# Swapping side chains between an antibody and a ferredoxin

A proline sits in a loop just past the end of a helix, flanked by a cysteine and an alanine. It is the landmark of this site on a bacterial ferredoxin, the target for an antibody Fv. Every structure and binding effect described here was predicted by computer, and none was measured.

Target: MNNQKPSEPDVELADCIECGVCADLCPDVFEMTDAGYVRVIPQPVYPKDCVDEAIKHCPADCIRWNPQAPAGDES

Starting design: VH: QVQLQQSGAELVRAGSSVKMSCKASGYTFTDYLMNWVKQRPGQGLEWIGYILPYIGTASYNEKFKGKTTLTVDRSSSTAYMQLRSLTSEDAAVYFCARLSSRRDEGKKFGFDSWGQGTTLTVSS VL: DIQMTQTTSSLSASLGDRVTISCRASQDISNKLNWYQQKPDGTVKLLIYYTNKLQSGVPSRFSGSGSGTDYSLTISNLEHEDIATYFCQQLSKLPWTFGGGTKLEIK

Numbering runs sequentially along each chain rather than by an antibody scheme. Binder residues are labelled heavy or light, and all others belong to the target. Each round altered the incumbent, the best design up to that point.

## Round 1: heavy p.Phe109Ile

Heavy Phe109, in CDR-H3, rested against Ile17. With isoleucine there, the complex was predicted to hold more tightly, and the variant became the incumbent.

Heavy Ile109 reached both Ile17 and Pro59, suggesting that a branched side chain suited this nonpolar spot better than a flat ring. Heavy Arg102 also gained a salt bridge to Asp15, while heavy Arg103 lost one to Asp61.

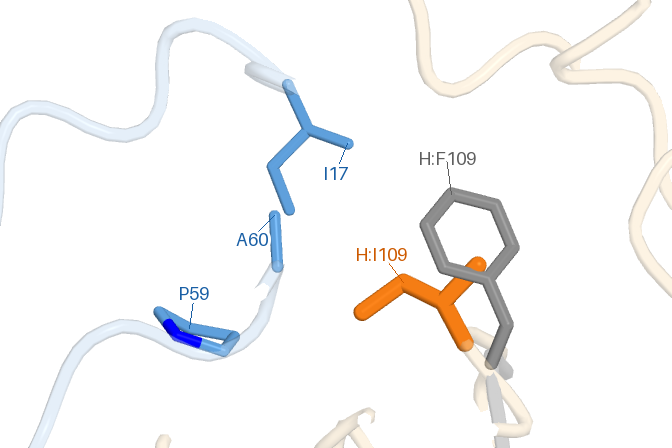
Heavy p.Phe109Ile near Ile17, Pro59 and Ala60, with the old side chain gray, the new one orange and target residues blue. The close-ups each come from a single predicted structure, whose polar contacts are dashed; the text counts only contacts that most of the models share.

## Round 2: heavy p.Tyr50Phe and light p.Lys93Gly

Heavy Tyr50 lay against Cys19 and Val21 and hydrogen-bonded to the Cys19 backbone. Light Lys93 touched Glu18 and bonded to the Ala35 backbone. After both swaps, predicted affinity rose, and the pair was carried forward.

Heavy Phe50 kept the packing without the hydrogen bond, and light Gly93 only grazed Ile17 and Glu18. Both lost bonds were apparently dispensable, but the contacts did not explain the gain, and neither swap could be credited alone.

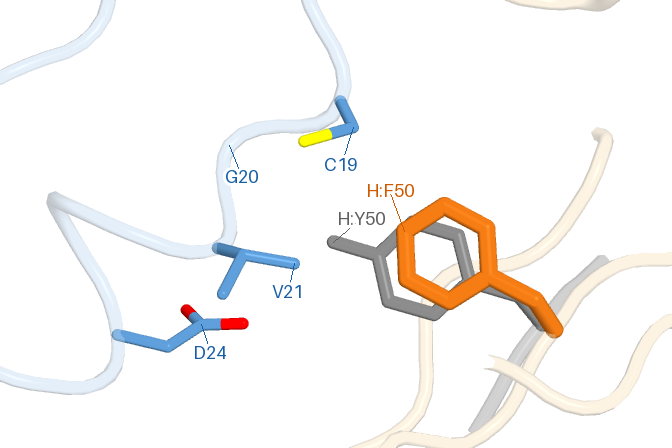
Heavy p.Tyr50Phe beside Cys19, Gly20, Val21 and Asp24.

## Round 3: heavy p.Arg102Met

Heavy Arg102 paired with Asp15, touched Ala60 and made a backbone-to-backbone hydrogen bond with Pro59. The methionine variant was modelled as binding about equally well, so the incumbent stayed.

Methionine gave up the salt bridge but kept the other contacts. A long, flexible side chain seemed enough to keep the loop seated.

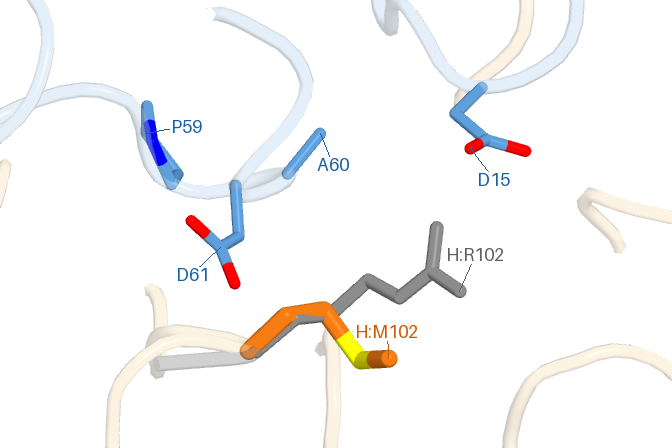
Heavy p.Arg102Met with Asp15, Pro59, Ala60 and Asp61.

## Round 4: heavy p.Arg102Tyr

The same arginine, spanning Asp15, Pro59 and Ala60, became tyrosine. The complex was expected to form far less readily, and the swap was dropped.

Tyrosine lost all three partners and leaned on Asp61, which heavy Arg103 stopped packing against. The rigid ring probably could not lie where arginine and methionine had.

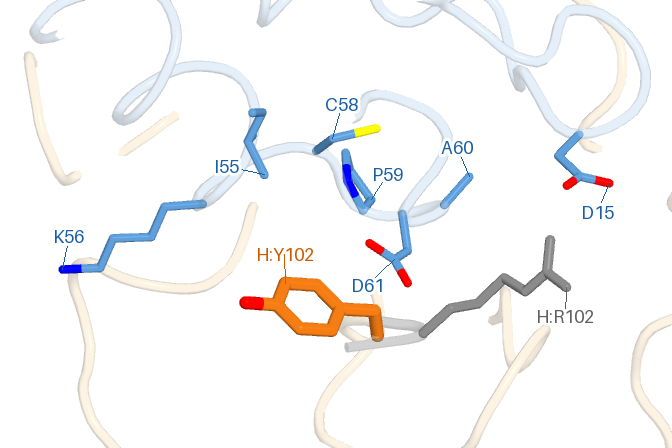
Heavy p.Arg102Tyr among Asp15, Pro59, Ala60 and Asp61.

## Round 5: light p.Leu91Pro

Light Leu91, in CDR-L3, only brushed Ile17. The computed verdict on proline was a large loss.

Proline brushed Ile17 too, but heavy Arg102 left Asp15, Pro59 and Ala60 for Ile55 and Lys56. Proline's constrained backbone may have disturbed the neighbouring heavy-chain loop.

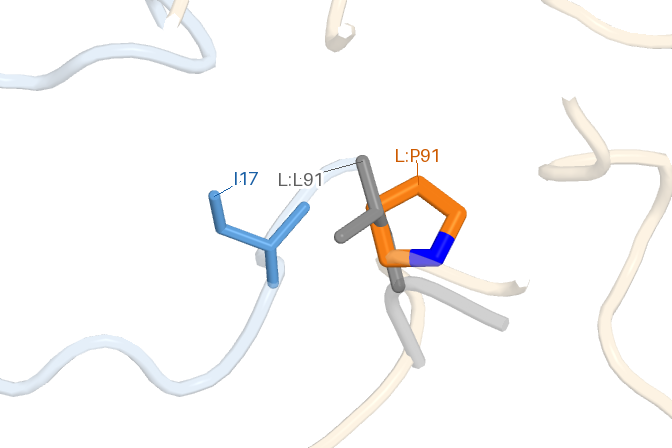
Light p.Leu91Pro next to Ile17.

## Round 6: heavy p.Arg103Gln

In the incumbent, heavy Arg103 bonded to the backbones of Ile55 and Lys56, packed against Lys56 and Asp61, and had regained its Asp61 salt bridge. The glutamine complex was predicted to be weaker.

Shorter and neutral, glutamine found no lasting partner. Heavy Arg102 abandoned its own contacts for the vacated patch, so the cost probably involved both positions.

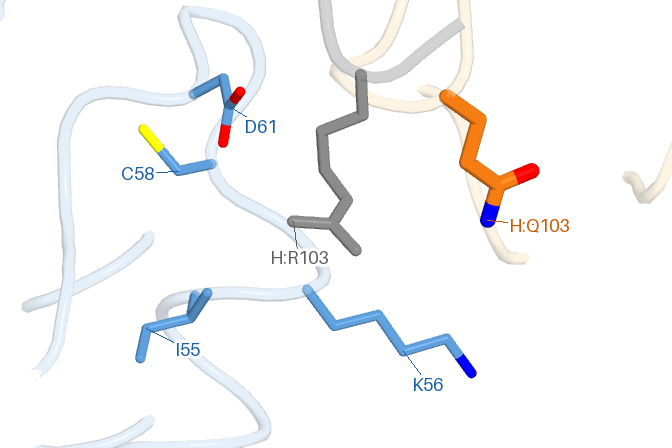
Heavy p.Arg103Gln with Ile55, Lys56, Cys58 and Asp61.

## Round 7: heavy p.Asp31Asn

Heavy Asp31, in CDR-H1, made glancing contact with His57. After the swap to asparagine, the binder showed a predicted gain in affinity and became the incumbent.

Asparagine merely skimmed Lys56 and His57. Elsewhere, heavy Thr57 recovered a hydrogen bond to Asp24, and light Leu91 settled against Ile17. Shedding a negative charge near this acidic target may have helped, though the local contacts explained little.

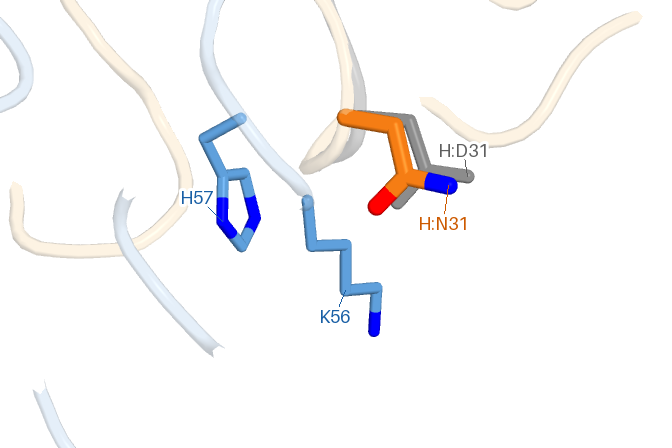
Heavy p.Asp31Asn near Lys56 and His57.

## Round 8: heavy p.Leu33Ile and p.Arg102Asn

Heavy Leu33 sat against Val21 and Pro59, while heavy Arg102 held Asp15, Pro59 and Ala60. The double variant was modelled as binding far less tightly.

Heavy Ile33 kept both contacts. Heavy Asn102 turned to Asp61 and the backbones of Ile55, Lys56 and Cys58, and heavy Lys107 picked up Asp15. The lost Pro59 bond echoed round 4, although the two swaps were not tested separately.

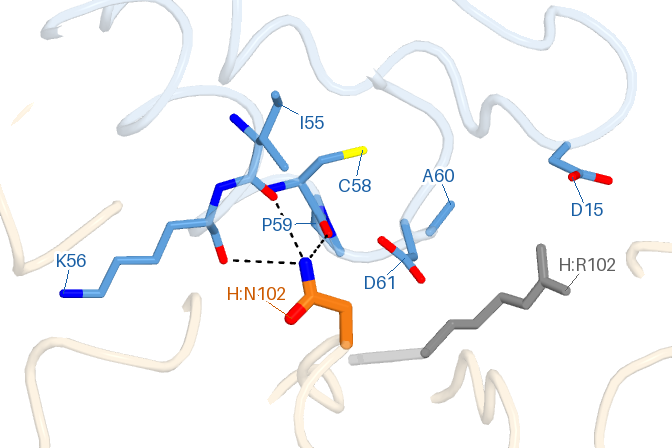
Heavy p.Arg102Asn amid Asp15, Ile55, Lys56, Cys58, Pro59 and Asp61.

## Round 9: heavy p.Leu33Lys and p.Ile109Thr

Both old residues touched Pro59, with heavy Leu33 also meeting Val21 and heavy Ile109 meeting Ile17. With both replaced, the complex was expected to form much less readily.

No reliable binding arrangement emerged. A charge and a hydroxyl plausibly suited this greasy patch poorly, but their shares of the loss were unknown.

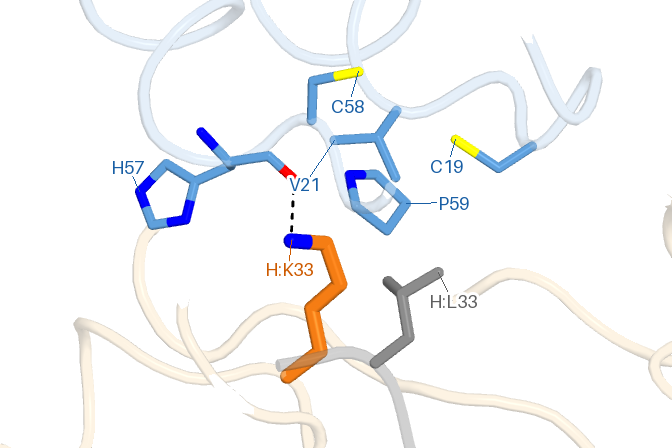
Heavy p.Leu33Lys near Cys19, Val21 and Pro59.

## Round 10: heavy p.Arg103Lys

Heavy Arg103 lay along Ile55, Lys56 and Asp61, forming a salt bridge with the last. The predicted verdict on lysine was neutral, and arginine stayed.

Lysine kept the bridge and the Lys56 contact, and bonded to the Ile55 backbone. Set beside glutamine, this suggested that reach and positive charge were what counted.

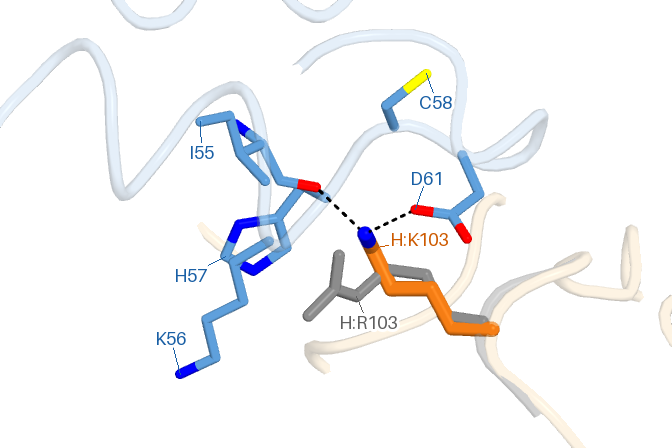
Heavy p.Arg103Lys beside Ile55, Lys56 and Asp61.

## Round 11: heavy p.Arg102Met

Methionine was tried again in the newer incumbent, where heavy Arg102 had added a hydrogen bond to the Ala60 backbone. This time the complex was predicted to be weaker.

Methionine again kept the Pro59 bond and Ala60 packing. It lost the Asp15 bridge and the added bond, and heavy Thr57 let go of Asp24. With more to lose, a once-neutral swap apparently became costly.

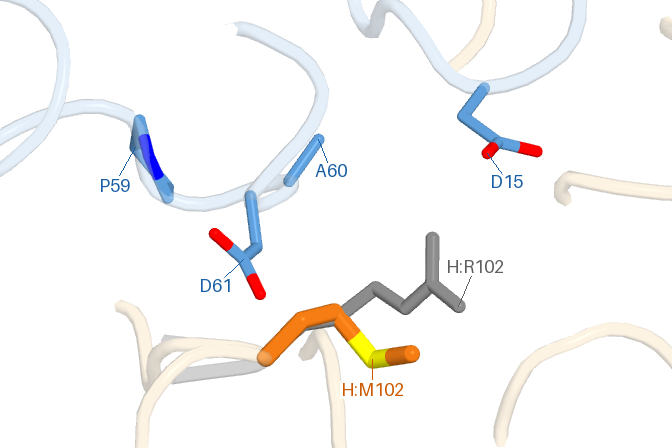
Heavy p.Arg102Met with Asp15, Pro59, Ala60 and Asp61.

## Round 12: heavy p.Leu33Trp

Heavy Leu33 spanned Val21 and Pro59. After the swap to tryptophan, predicted affinity fell steeply.

The model could not place the binder with confidence. Tryptophan is hydrophobic too, but was probably too bulky for the space.

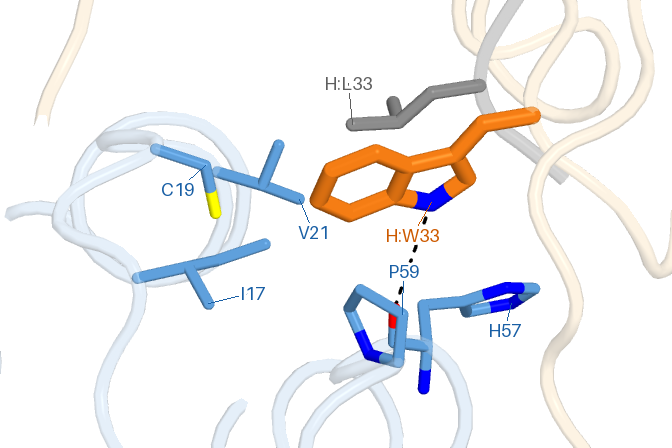
Heavy p.Leu33Trp near Ile17, Cys19, Val21 and Pro59.

## Round 13: heavy p.Ser100Lys

Heavy Ser100 scarcely reached Pro59. The lysine variant was modelled as a far weaker binder.

Lysine made no stable target contact. Heavy Ser101 moved onto Pro59, and heavy Arg102 lost Asp15, Pro59 and Ala60. The long side chain seemed to have rearranged CDR-H3.

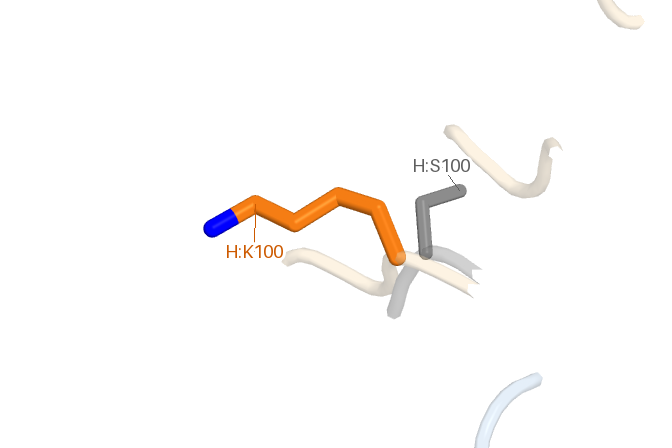
Heavy p.Ser100Lys, with no target residue close enough to draw.

## Round 14: heavy p.Ile109Phe

Heavy Ile109, touching Ile17 and Pro59, reverted to phenylalanine. The complex was expected to form far less readily.

The ring reached only Ile17. The Asp15 bridge of heavy Arg102 vanished, as did two Ile17 contacts: packing by light Leu91 and a backbone bond from light Trp96. Isoleucine apparently helped its neighbours fit as well.

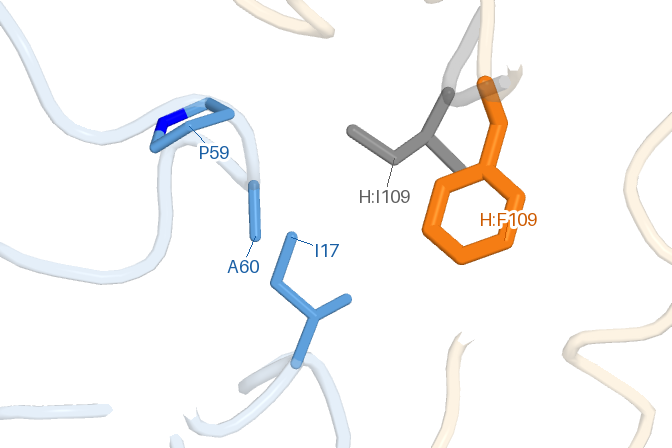
Heavy p.Ile109Phe near Ile17, Pro59 and Ala60.

## Round 15: heavy p.Phe50Leu and p.Tyr54His

Heavy Phe50 covered Cys19 and Val21. Heavy Tyr54 touched Leu25, Glu53 and His57 and hydrogen-bonded to Glu53. The computed verdict on the pair was a loss.

Heavy Leu50 hardly reached Cys19, and heavy His54 kept the Glu53 bond and His57 contact but lost Leu25. Heavy Leu33 traded Pro59 for Cys19. Reduced nonpolar coverage was the likely cause, from either swap or both.

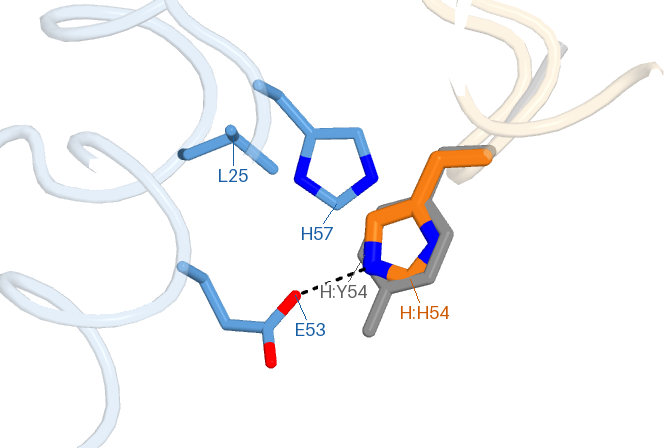
Heavy p.Tyr54His with Leu25, Glu53 and His57.

## Round 16: heavy p.Leu52Ser

Heavy Leu52 rested on Leu25. The serine complex was predicted to be much weaker.

Serine bonded to Glu53 and the binder shifted, separating heavy Leu33 from Val21, heavy Thr57 from Asp24 and heavy Leu99 from Pro59. The leucine pairing had probably anchored CDR-H2.

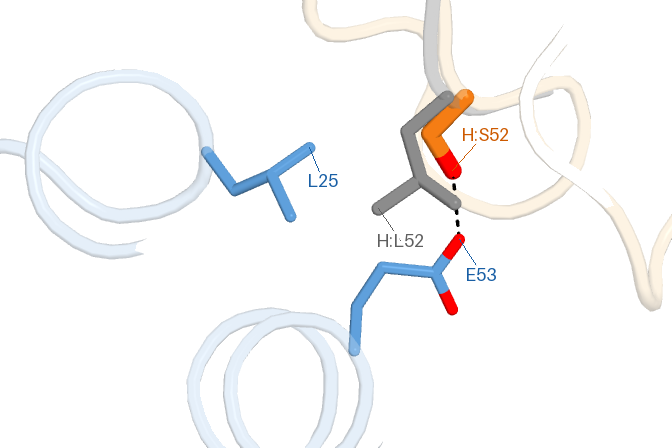
Heavy p.Leu52Ser near Leu25 and Glu53, with the old binder laid onto the new pose.

## Round 17: heavy p.Ser100Leu

Heavy Ser100, at the fringe of Pro59, became leucine. After the swap, predicted affinity dropped sharply.

Leucine got no better grip on Pro59. Heavy Ile109 gained Ala60 and light Leu91 lost Ile17, changes too modest to explain the drop. Together with lysine, this hinted that the loop needed a small residue here.

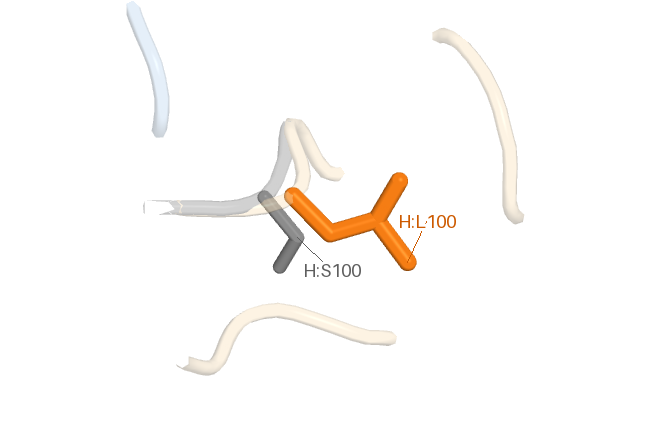
Heavy p.Ser100Leu, with no target residue near enough to show.

## Round 18: light p.Leu91Tyr and p.Leu94Gly

Light Leu91 touched Ile17, and light Leu94 touched Cys19. The double variant was modelled as binding less tightly and was set aside.

Light Tyr91 kept Ile17, but light Gly94 only grazed Glu18, and heavy Ile109 slid from Pro59 to Ala60. Lost packing or crowding by the ring could each have contributed.

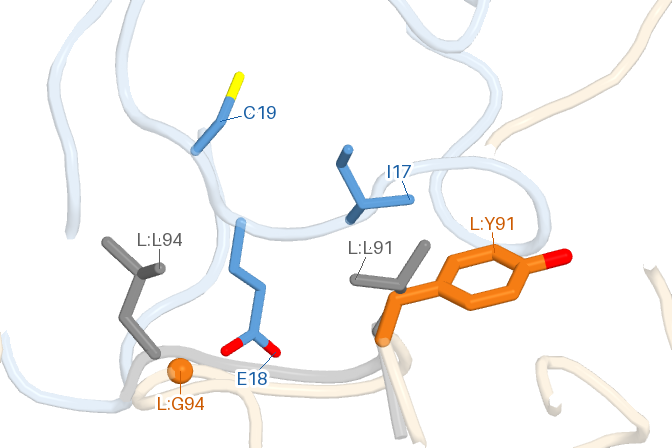
Light p.Leu91Tyr and p.Leu94Gly beside Ile17, Glu18 and Cys19.

## What this ferredoxin wants

The best design came from round 7 and carried heavy p.Asp31Asn, p.Tyr50Phe and p.Phe109Ile with light p.Lys93Gly. It was predicted to bind far better than the start, with a confidently modelled interface.

Final design: VH: QVQLQQSGAELVRAGSSVKMSCKASGYTFTNYLMNWVKQRPGQGLEWIGFILPYIGTASYNEKFKGKTTLTVDRSSSTAYMQLRSLTSEDAAVYFCARLSSRRDEGKKIGFDSWGQGTTLTVSS VL: DIQMTQTTSSLSASLGDRVTISCRASQDISNKLNWYQQKPDGTVKLLIYYTNKLQSGVPSRFSGSGSGTDYSLTISNLEHEDIATYFCQQLSGLPWTFGGGTKLEIK

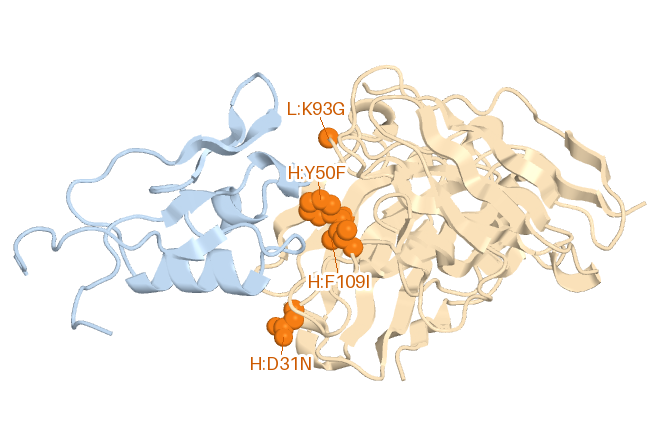
The final complex, with the target pale blue, the binder pale orange and side chains that differ from the start as orange spheres.

The predictions favored closely fitted hydrophobic side chains over Ile17, Cys19, Val21, Leu25 and Pro59. That meant isoleucine at heavy 109 and leucine at heavy 33 and 52, and probably aromatic rings at heavy 50 and 54. Heavy Leu99 and light Leu91, Leu94 and Trp96 completed the cover.

At the acidic rim, they favored arginine at heavy 102, reaching Asp15 while its backbone held Pro59, and arginine or lysine at heavy 103, facing Asp61. Neutral asparagine was preferred to aspartate at heavy 31.

They argued against bulky rings at heavy 33, 102 and 109, polar replacements in the hydrophobic patch, large side chains at heavy 100 and proline at light 91. Those last two positions hardly needed to touch the target for a swap to be costly.